Engineer: The target is a putative aspartyl protease from Bacteroidota: MKITLVPIQTLNIENDGFHLMTKGLINGIEASFLIDTGASRTVFDQTVIRKFINDQEFEENEKLSTGLGTNSMPSQVAHIDYITLGELTITDYTAIVIDLTHVHQSYQQLNLPDINCVLGGDILKKYKAVINYKTKSMKLYY

The starting antibody Fv, numbered sequentially along its heavy (H:) and light (L:) chains, is: VH: QVQLVQSGAEVKKPGASVKVSCKASGYTFDKYYMHWVRQAPGQGLEWMGYIVPKPNVKKYNEKFKGKATMTSDTSASTAYMELSSLRSDDTAVYYCARGDELKPYVLLYWGQGTTVTVSS VL: DIVMTQSPSTLSASVGDRVTITCKASQSVSNYLAWYQQKPGKAPKLLISDASNLQSGVPSRFSGSGSGTEFTLTISSLQPDDFATYFCQQYRSRPVTFGQGTKLEIK

The two are predicted to dock like this:
């Protein structure tokens, strides 16, 4: 079992709010990841994903049309050749693409750095993420 | 000034193997897609696959799985492709090509090619 | 795999001519289409990406158009340096695939 440490940055949000951000690579291109333990899935912002994937059409997410509460927001899927977080490499990743315009607008109003991706539970749980606020790092096991 | 310099021509007998090298300079070797493309005599181009040297990500065209093995040496900024169990229909020019940064399957820089001839 | 078919296979033309080469895809590739030029004994050279985006350093007499399943490469006023073989390439789907080539010869 291997370990990688990824630096994290705390972003100050108005009124006691904090977000955690880290940097990695998507298909070899530097990306900013918002760490969100409250998100069940990792999602990519439709408005910026073309920075990393500009050679495929996105397909409609088939789960969009299923059951109450699971498909309240339109989404698409796209293929990512690889994602790098520290020394961890995730290959052939199926990305969920959604419209995060409201998040970008909120970040711009607060003069926060742009984000490209919300890193969610599918990755955080799979790689047994340990978020350490004292050391400002995230440990991933693989 | 990006350059890709490939190893010299090879003449092999059926059943042998060959390892073609592609030495890169003028850019950060580790993070870019390095593709391999085959051109049989008088024929078009066939994509064989790619390697990203760091983090050693590889993808093969299904047609060449088992025939081709791609590796790299990041300390030497060199990509390699080995062809095993050579047959006469493996006779071709083999190119390495670096993908564009934003469109990694668009082949922006090419090596000069390596002619591999397989004859009995 | 997406099959790319070029026409014509061979094209004879004179310096100063306007020439057009066609590439057809067996299914839609949107605009994910590149054009390459290859001279005898040399590696291919990228001319155009995304169907119509001219690469830096490529003469403005080259242009590309099309989307979906049909694409064209146009040379508005042929120069001696343009006699070569031209390949289209789709990159919408893996494996990426090339057309069989169009040889442009001096008349």
């Amino acid at each position: 079992m291997k370990i990688t440490l990824v630096p994290i940055q705390t972003l100050n949000i108005e009124n006691d709010g904090f977000h955690l951000m880290t940097k990695g690579l998507i298909n070899g291109i530097e990306a900013s990841f918002l760490i969100d333990t409250g998100a069940s899935r990792t999602v990519f912002d439709q408005t910026v994903i073309r920075k990393f994937i500009n050679d495929q059409e996105f397909e409609e997410n088939e789960k969009l049309s299923t059951g109450l509460g699971t498909n309240s927001m339109p989404s698409q899927v796209a293929h990512i050749d690889y994602i790098t977080l520290g020394e961890l490499t995730i290959t052939d990743y199926t990305a969920i693409v959604i419209d995060l315009t409201h998040v970008h607008q909120s970040y711009q109003q607060l003069n926060l750095p742009d984000i490209n991706c919300v890193l969610g539970g599918d990755i955080l749980k799979k790689y047994k993420a340990v978020i350490n606020y004292k050391t400002k790092s995230m440990k991933l096991y693989y | 000034q990006v350059q890709l310099v490939q190893s010299g021509a090879e003449v092999k007998k059926p059943g042998a193997s060959v390892k073609v090298s592609c030495k890169a300079s003028g850019y950060t070797f580790d993070k870019y897609y390095m593709h391999w493309v085959r051109q049989a005599p008088g024929q078009g181009l066939e994509w064989m696959g790619y390697i990203v040297p760091k983090p050693n990500v590889k993808k093969y065209n299904e047609k060449f799985k088992g025939k081709a093995t791609m590796t790299s040496d990041t300390s030497a900024s060199t990509a390699y492709m080995e062809l095993s169990s050579l047959r006469s229909d493996d006779t071709a020019v083999y190119y390495c090509a670096r993908g564009d940064e934003l469109k990694p399957y668009v082949l922006l820089y090419w090596g000069q090619g390596t002619t591999v001839t397989v004859s009995s | 795999d997406i099959v790319m078919t070029q026409s014509p296979s061979t094209l004879s033309a004179s310096v100063g001519d306007r020439v057009t080469i066609t590439c057809k895809a067996s299914q839609s590739v949107s605009n994910y289409l590149a054009w390459y030029q290859q001279k005898p004994g040399k590696a291919p050279k990228l001319l155009i990406s995304d169907a119509s985006n001219l690469q830096s350093g490529v003469p403005s007499r080259f242009s590309g158009s099309g989307s979906g399943t049909e694409f064209t490469l146009t040379i508005s006023s042929l120069q001696p340096d343009d006699f070569a073989t031209y390949f289209c390439q789709q990159y919408r789907s893996r494996p990426v695939t090339f057309g069989q080539g169009t040889k442009l010869e001096i008349k």

Analyst: All structures and binding outcomes here are computed, not measured.

Engineer: The first step pairs H:Pro55Ser with L:Arg92Lys. The proline in CDR-H2 rests on target Tyr82 and Thr89, and the arginine in CDR-L3 grazes target Asp55 and Gln56. Is this an upgrade over the parent, our best design so far?

Analyst: No, it's a large predicted downgrade, so the parent stays. The variant has no reliable pose. Losing proline's rigid ring may loosen the loop, but the two swaps can't be separated.

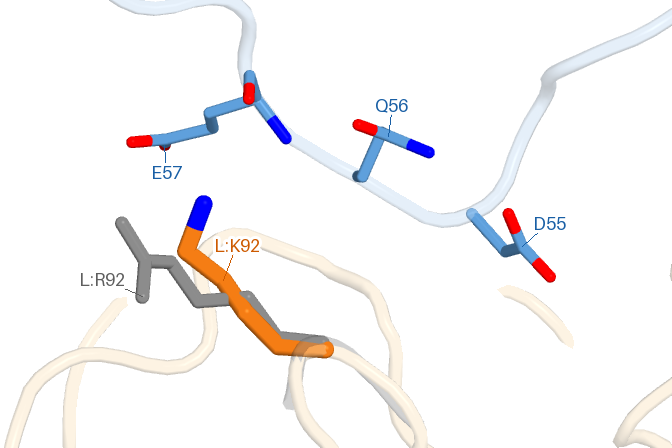
L:Arg92Lys overlaid on the parent's pose, with the old side chain gray, the new one orange, and target Asp55, Gln56 and Glu57 blue. Each close-up shows one of several predicted models, with close polar atoms joined by dashes; a bond that most other predictions lack is treated as absent in the text.

Engineer: L:Tyr91 in CDR-L3 has no lasting target contact. Might L:Tyr91Arg be expected to bind more poorly?

Analyst: No, it's predicted to bind better and becomes the parent. The arginine hydrogen-bonds to the backbone of target Asn54 and lies against Asp55. A long, positively charged donor probably suits this acidic loop.

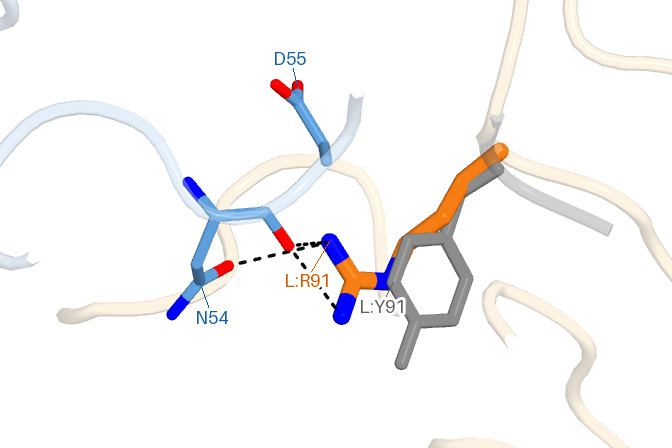
L:Tyr91Arg beside target Asn54 and Asp55.

Engineer: Next, L:Arg91Asn replaces that arginine, and H:Tyr105His replaces a CDR-H3 tyrosine that touches and hydrogen-bonds to target Asp81. What does the pair do to affinity?

Analyst: It lowers predicted affinity, so neither is kept. H:His105 only brushes target Asn54, which L:Asn91 bonds to through its own backbone. H:Tyr50 picks up target Asp81, but L:Ser30 loses its bond to target Glu57, and some packing on Tyr82 and Thr89 goes. The shorter side chains may not reach their old partners.

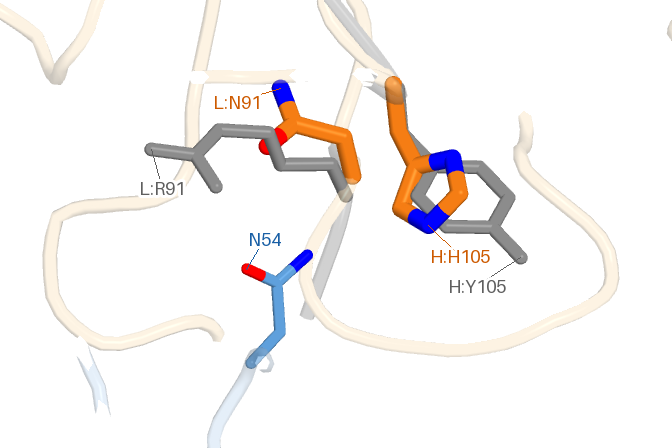
L:Arg91Asn and H:Tyr105His near target Asn54, with the parent overlaid on the new pose.

Engineer: H:Lys103 in CDR-H3 leans on target Asn54, which L:Arg91 also holds. Does H:Lys103Asn with L:Arg91Ser cost us anything?

Analyst: Yes, much of the predicted binding is lost, and the parent stands. No dependable pose emerges. Both swaps remove length and positive charge beside an acidic loop, so either could contribute.

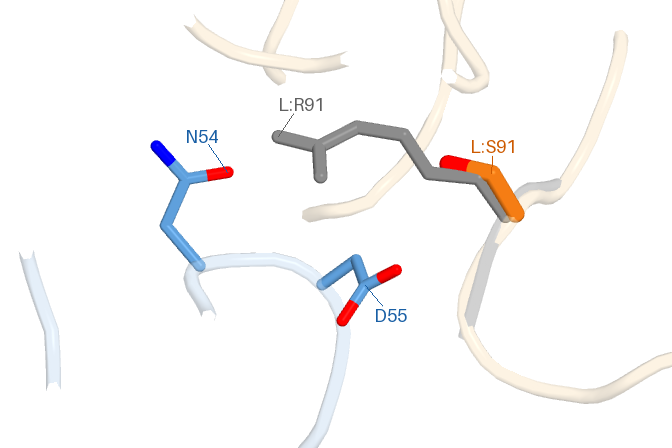
L:Arg91Ser overlaid on the parent's pose, near target Asn54 and Asp55.

Engineer: H:Tyr33 in CDR-H1 hydrogen-bonds to target Asp81 and presses against both it and Tyr82. Were the binder to carry H:Tyr33Gln, how would it fare?

Analyst: Worse than the parent, by prediction, so tyrosine stays. The pose shifts, and glutamine bonds to the backbone of target Asn27. H:Tyr50 and H:Lys59 engage target Asp81 as H:Tyr105 lets go, while H:Pro55 leaves target Tyr82. The tyrosine's ring and hydroxyl probably hold this patch in register.

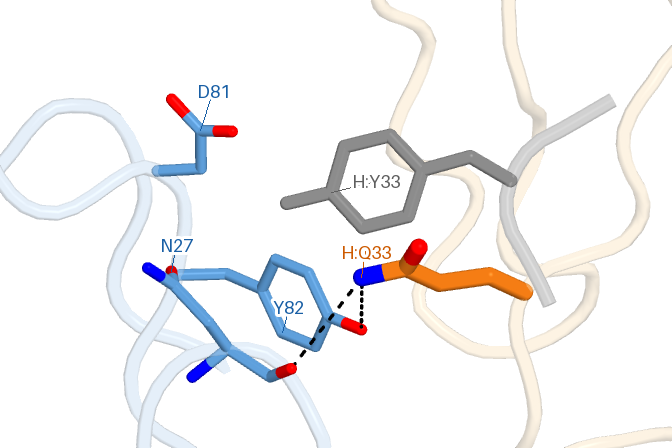
H:Tyr33Gln with target Asn27, Asp81 and Tyr82.

Engineer: H:Glu101 in CDR-H3 has no steady partner on the target. Is H:Glu101Leu an upgrade?

Analyst: No, it's a predicted sideways move and isn't carried forward. Leucine just grazes target Ile29, apparently adding little. L:Tyr32 loses its bond to target Arg50 and its packing on Asn54, and L:Arg92 no longer rests on target Gln56.

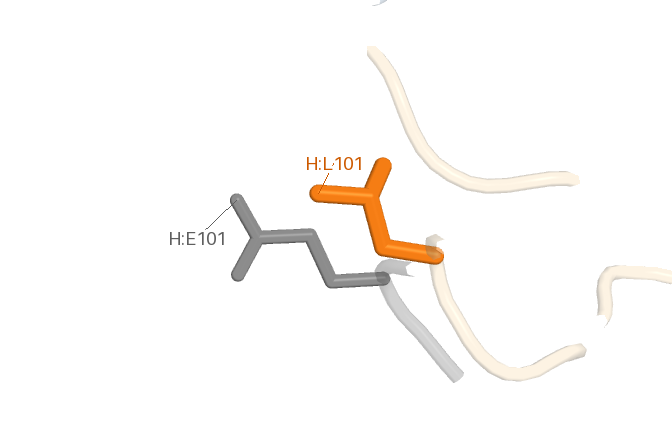
H:Glu101Leu, with no target residue close enough to draw.

Engineer: In the parent, L:Tyr32 in CDR-L1 lies along target Asn54, Asp55 and Gln56, bonding to Arg50 and the Gln56 backbone. H:Tyr33 holds target Asp81 and Tyr82. Might H:Tyr33Thr with L:Tyr32Asn bind more poorly?

Analyst: Yes, far poorer binding is expected, so both tyrosines stay. There is no trustworthy pose to inspect. Small polar side chains probably can't replace broad rings on two patches at once.

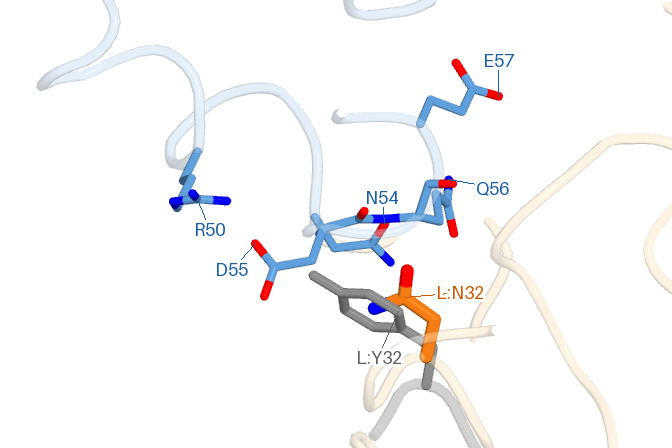
L:Tyr32Asn with target Arg50, Asn54, Asp55, Gln56 and Glu57.

Engineer: H:Lys103Gln and L:Arg91Gln change the lysine on target Asn54 and the arginine on target Asn54 and Asp55. What do they do to affinity?

Analyst: They lower computed affinity sharply, leaving the parent in place. The variant can't be placed with confidence. Glutamine can still donate hydrogen bonds, which suggests that charge or reach matters at one or both positions.

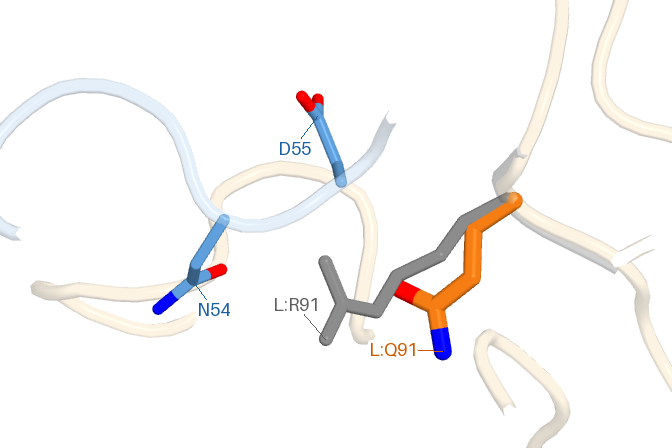
L:Arg91Gln overlaid on the parent's pose, near target Asn54 and Asp55.

Engineer: H:Lys31 in CDR-H1 only skims target Tyr82, and H:Glu101 still lacks a partner. Does H:Lys31Tyr with H:Glu101Lys cost us anything?

Analyst: No, it gains predicted binding and becomes the parent. H:Tyr31 settles against target Leu25, and its backbone bonds to target Tyr82. H:Lys101 bonds to the backbone of target Gly28, and H:Leu102 now packs against target Ile29, though L:Tyr32 loses its bond to target Arg50. Covering this largely nonpolar patch probably helps, but neither swap can take sole credit.

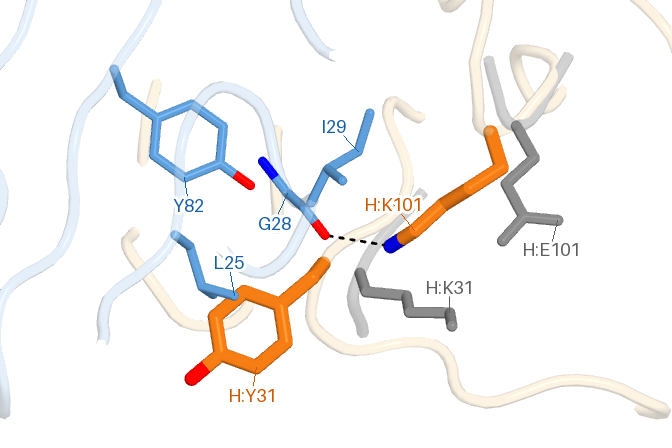
H:Lys31Tyr and H:Glu101Lys with target Leu25, Gly28, Ile29 and Tyr82.

Engineer: Besides touching target Ile29, H:Leu102 in CDR-H3 bonds through its backbone to target Asn54. L:Asn53 in CDR-L2 makes no stable contact. Were the binder to carry H:Leu102Phe and L:Asn53Ser, how would it fare?

Analyst: Better than the parent in the predictions, so both carry forward. H:Phe102 stays on target Ile29 without the backbone bond, and L:Ser53 has no steady partner either. The larger ring may cover the isoleucine better, but the contacts don't establish why the pair helps.

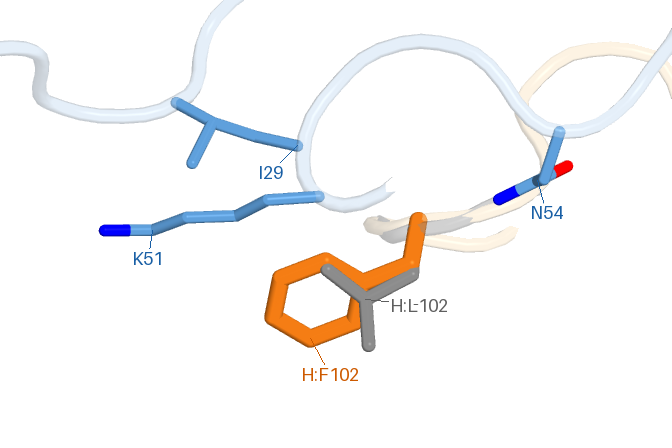
H:Leu102Phe with target Ile29, Lys51 and Asn54.

Engineer: H:Tyr33Arg changes the tyrosine on target Asp81 and Tyr82, while L:Tyr32Phe changes the one along target Asn54 to Gln56. Is this step an upgrade?

Analyst: No, it's a steep predicted downgrade, and the parent stays. No convincing pose results. Arginine may fit poorly despite the nearby aspartate, or the light chain may miss its hydroxyl.

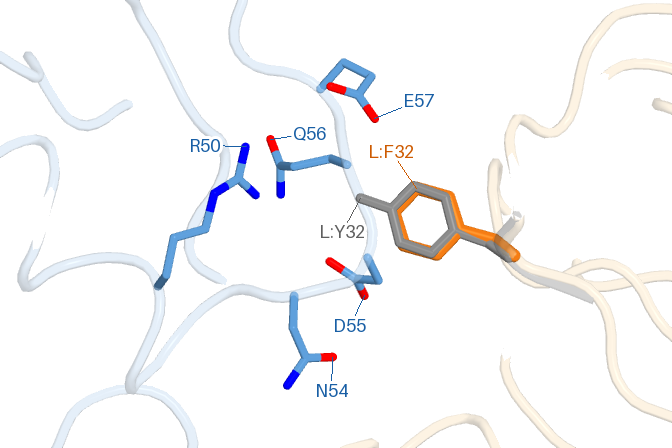
L:Tyr32Phe overlaid on the parent's pose, near target Arg50 and Asn54 through Glu57.

Engineer: H:Lys101 bonds to the backbone of target Gly28, and H:Phe102 covers target Ile29. Might H:Lys101Gln with H:Phe102Gly bind more poorly?

Analyst: Yes, much poorer binding is expected, so both are dropped. H:Gln101 finds no lasting contact, and H:Gly102 scarcely reaches target Ile29 and Lys51. H:Tyr105 stops packing against target Asp81, while L:Ser30 and L:Arg91 lose their bonds to target Glu57 and Asn54. Glycine's flexibility may spread the disruption, though its share isn't isolated.

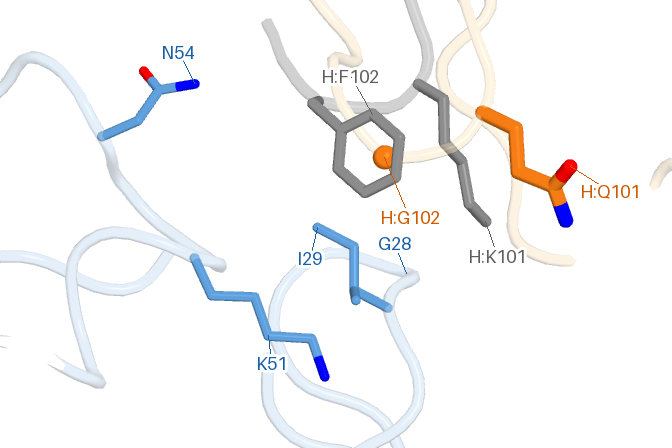
H:Phe102Gly and H:Lys101Gln with target Gly28, Ile29, Lys51 and Asn54.

Engineer: H:Val52 in CDR-H2 sits against target Tyr82, and H:Lys103 now only brushes target Asn54. What does H:Val52Phe with H:Lys103Leu do to affinity?

Analyst: It greatly lowers modelled affinity, so the parent is unchanged. Without a reliable pose the cause is uncertain. Phenylalanine may crowd target Tyr82, and losing the lysine's charge could also matter.

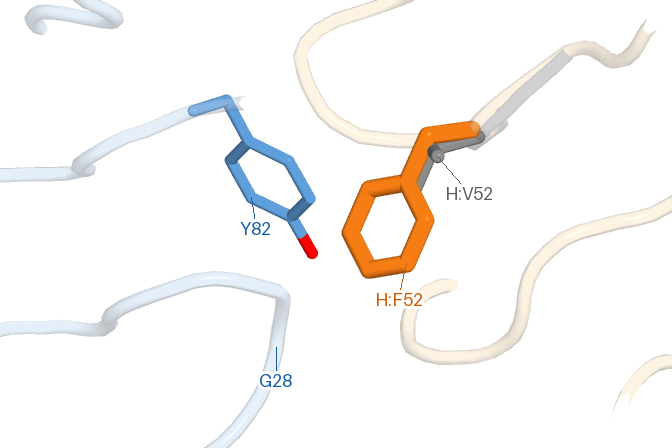
H:Val52Phe overlaid on the parent's pose, near target Gly28 and Tyr82.

Engineer: L:Arg91 still bonds to the backbone of target Asn54 and rests on Asp55. Does L:Arg91Ser alone cost us anything?

Analyst: Yes, a great deal of predicted binding is lost, so arginine stays. Serine merely grazes target Asn54 and Gln56. H:Tyr50 gains a bond to target Asp81, but L:Ser30 loses its bond to target Glu57, and L:Tyr32 its packing on target Gln56. This single swap suggests that arginine also steadies its neighbours on that loop.

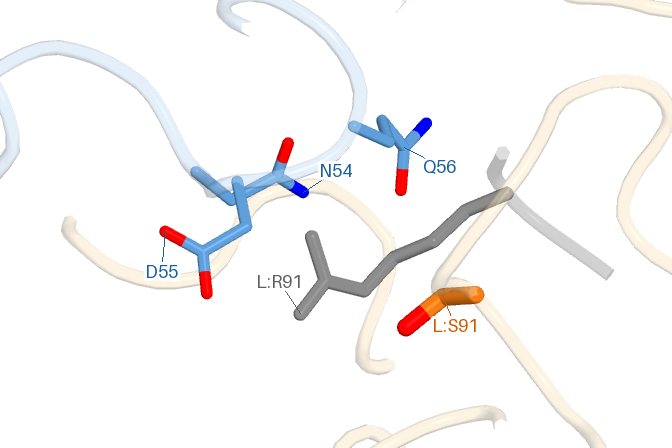
L:Arg91Ser with target Asn54, Asp55 and Gln56.

Engineer: H:Lys59 in CDR-H2 forms a salt bridge with target Asp92, and H:Lys101 holds the backbone of target Gly28. Were the binder to carry H:Lys59Ile and H:Lys101Tyr, how would it fare?

Analyst: Far worse than the parent, by prediction, so neither is kept. The pose is too uncertain to read. Isoleucine can't form the salt bridge, and tyrosine may fit badly where a flexible lysine reaches the backbone.

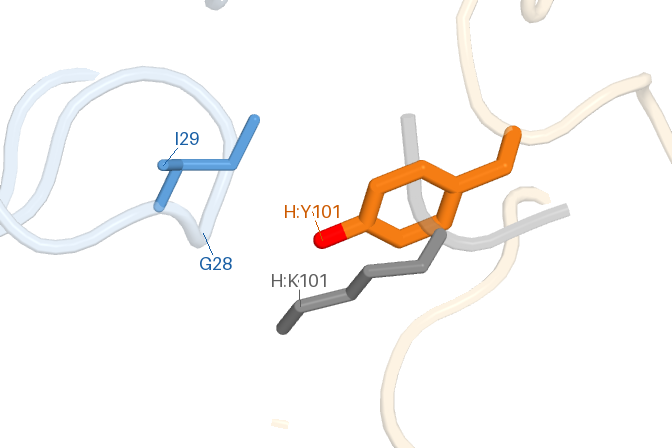
H:Lys101Tyr with target Gly28 and Ile29.

Engineer: Which design ranks best overall?

Analyst: The one carrying H:Lys31Tyr, H:Glu101Lys, H:Leu102Phe, L:Asn53Ser and L:Tyr91Arg. It has a confidently modelled interface and is predicted to bind far better than the start. Its sequence is: VH: QVQLVQSGAEVKKPGASVKVSCKASGYTFDYYYMHWVRQAPGQGLEWMGYIVPKPNVKKYNEKFKGKATMTSDTSASTAYMELSSLRSDDTAVYYCARGDKFKPYVLLYWGQGTTVTVSS VL: DIVMTQSPSTLSASVGDRVTITCKASQSVSNYLAWYQQKPGKAPKLLISDASSLQSGVPSRFSGSGSGTEFTLTISSLQPDDFATYFCQQRRSRPVTFGQGTKLEIK

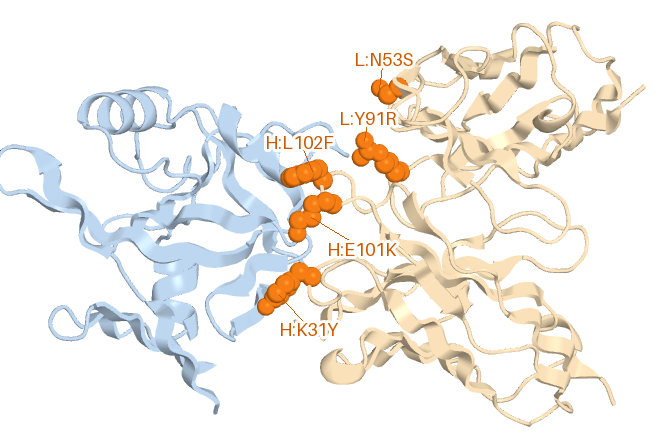
The final complex, with the target pale blue, the binder pale orange, and side chains that differ from the start as orange spheres.

Engineer: What does this target want from a binder?

Analyst: The predictions favor holding three patches. Around target Asp81 and Tyr82, they favor rings that both pack and hydrogen-bond, as H:Tyr33 and H:Tyr105 do. Compact, nonpolar H:Val52, H:Pro55 and H:Val57 surround target Tyr82, and positive H:Lys59 meets target Asp92.

Along the target loop from Asn54 to Glu57, they favor the long, positive L:Arg91, supported by aromatic L:Tyr32 and small, polar L:Ser30. At target Leu25, Gly28 and Ile29, they favor the rings of H:Tyr31 and H:Phe102, with H:Lys101 reaching the backbone.

The clearest things to avoid are serine in place of L:Arg91 and glutamine in place of H:Tyr33, each predicted to hurt alone. Paired swaps also argue, less directly, against shrinking the other contact rings, enlarging H:Val52, or removing positive charge from the interface.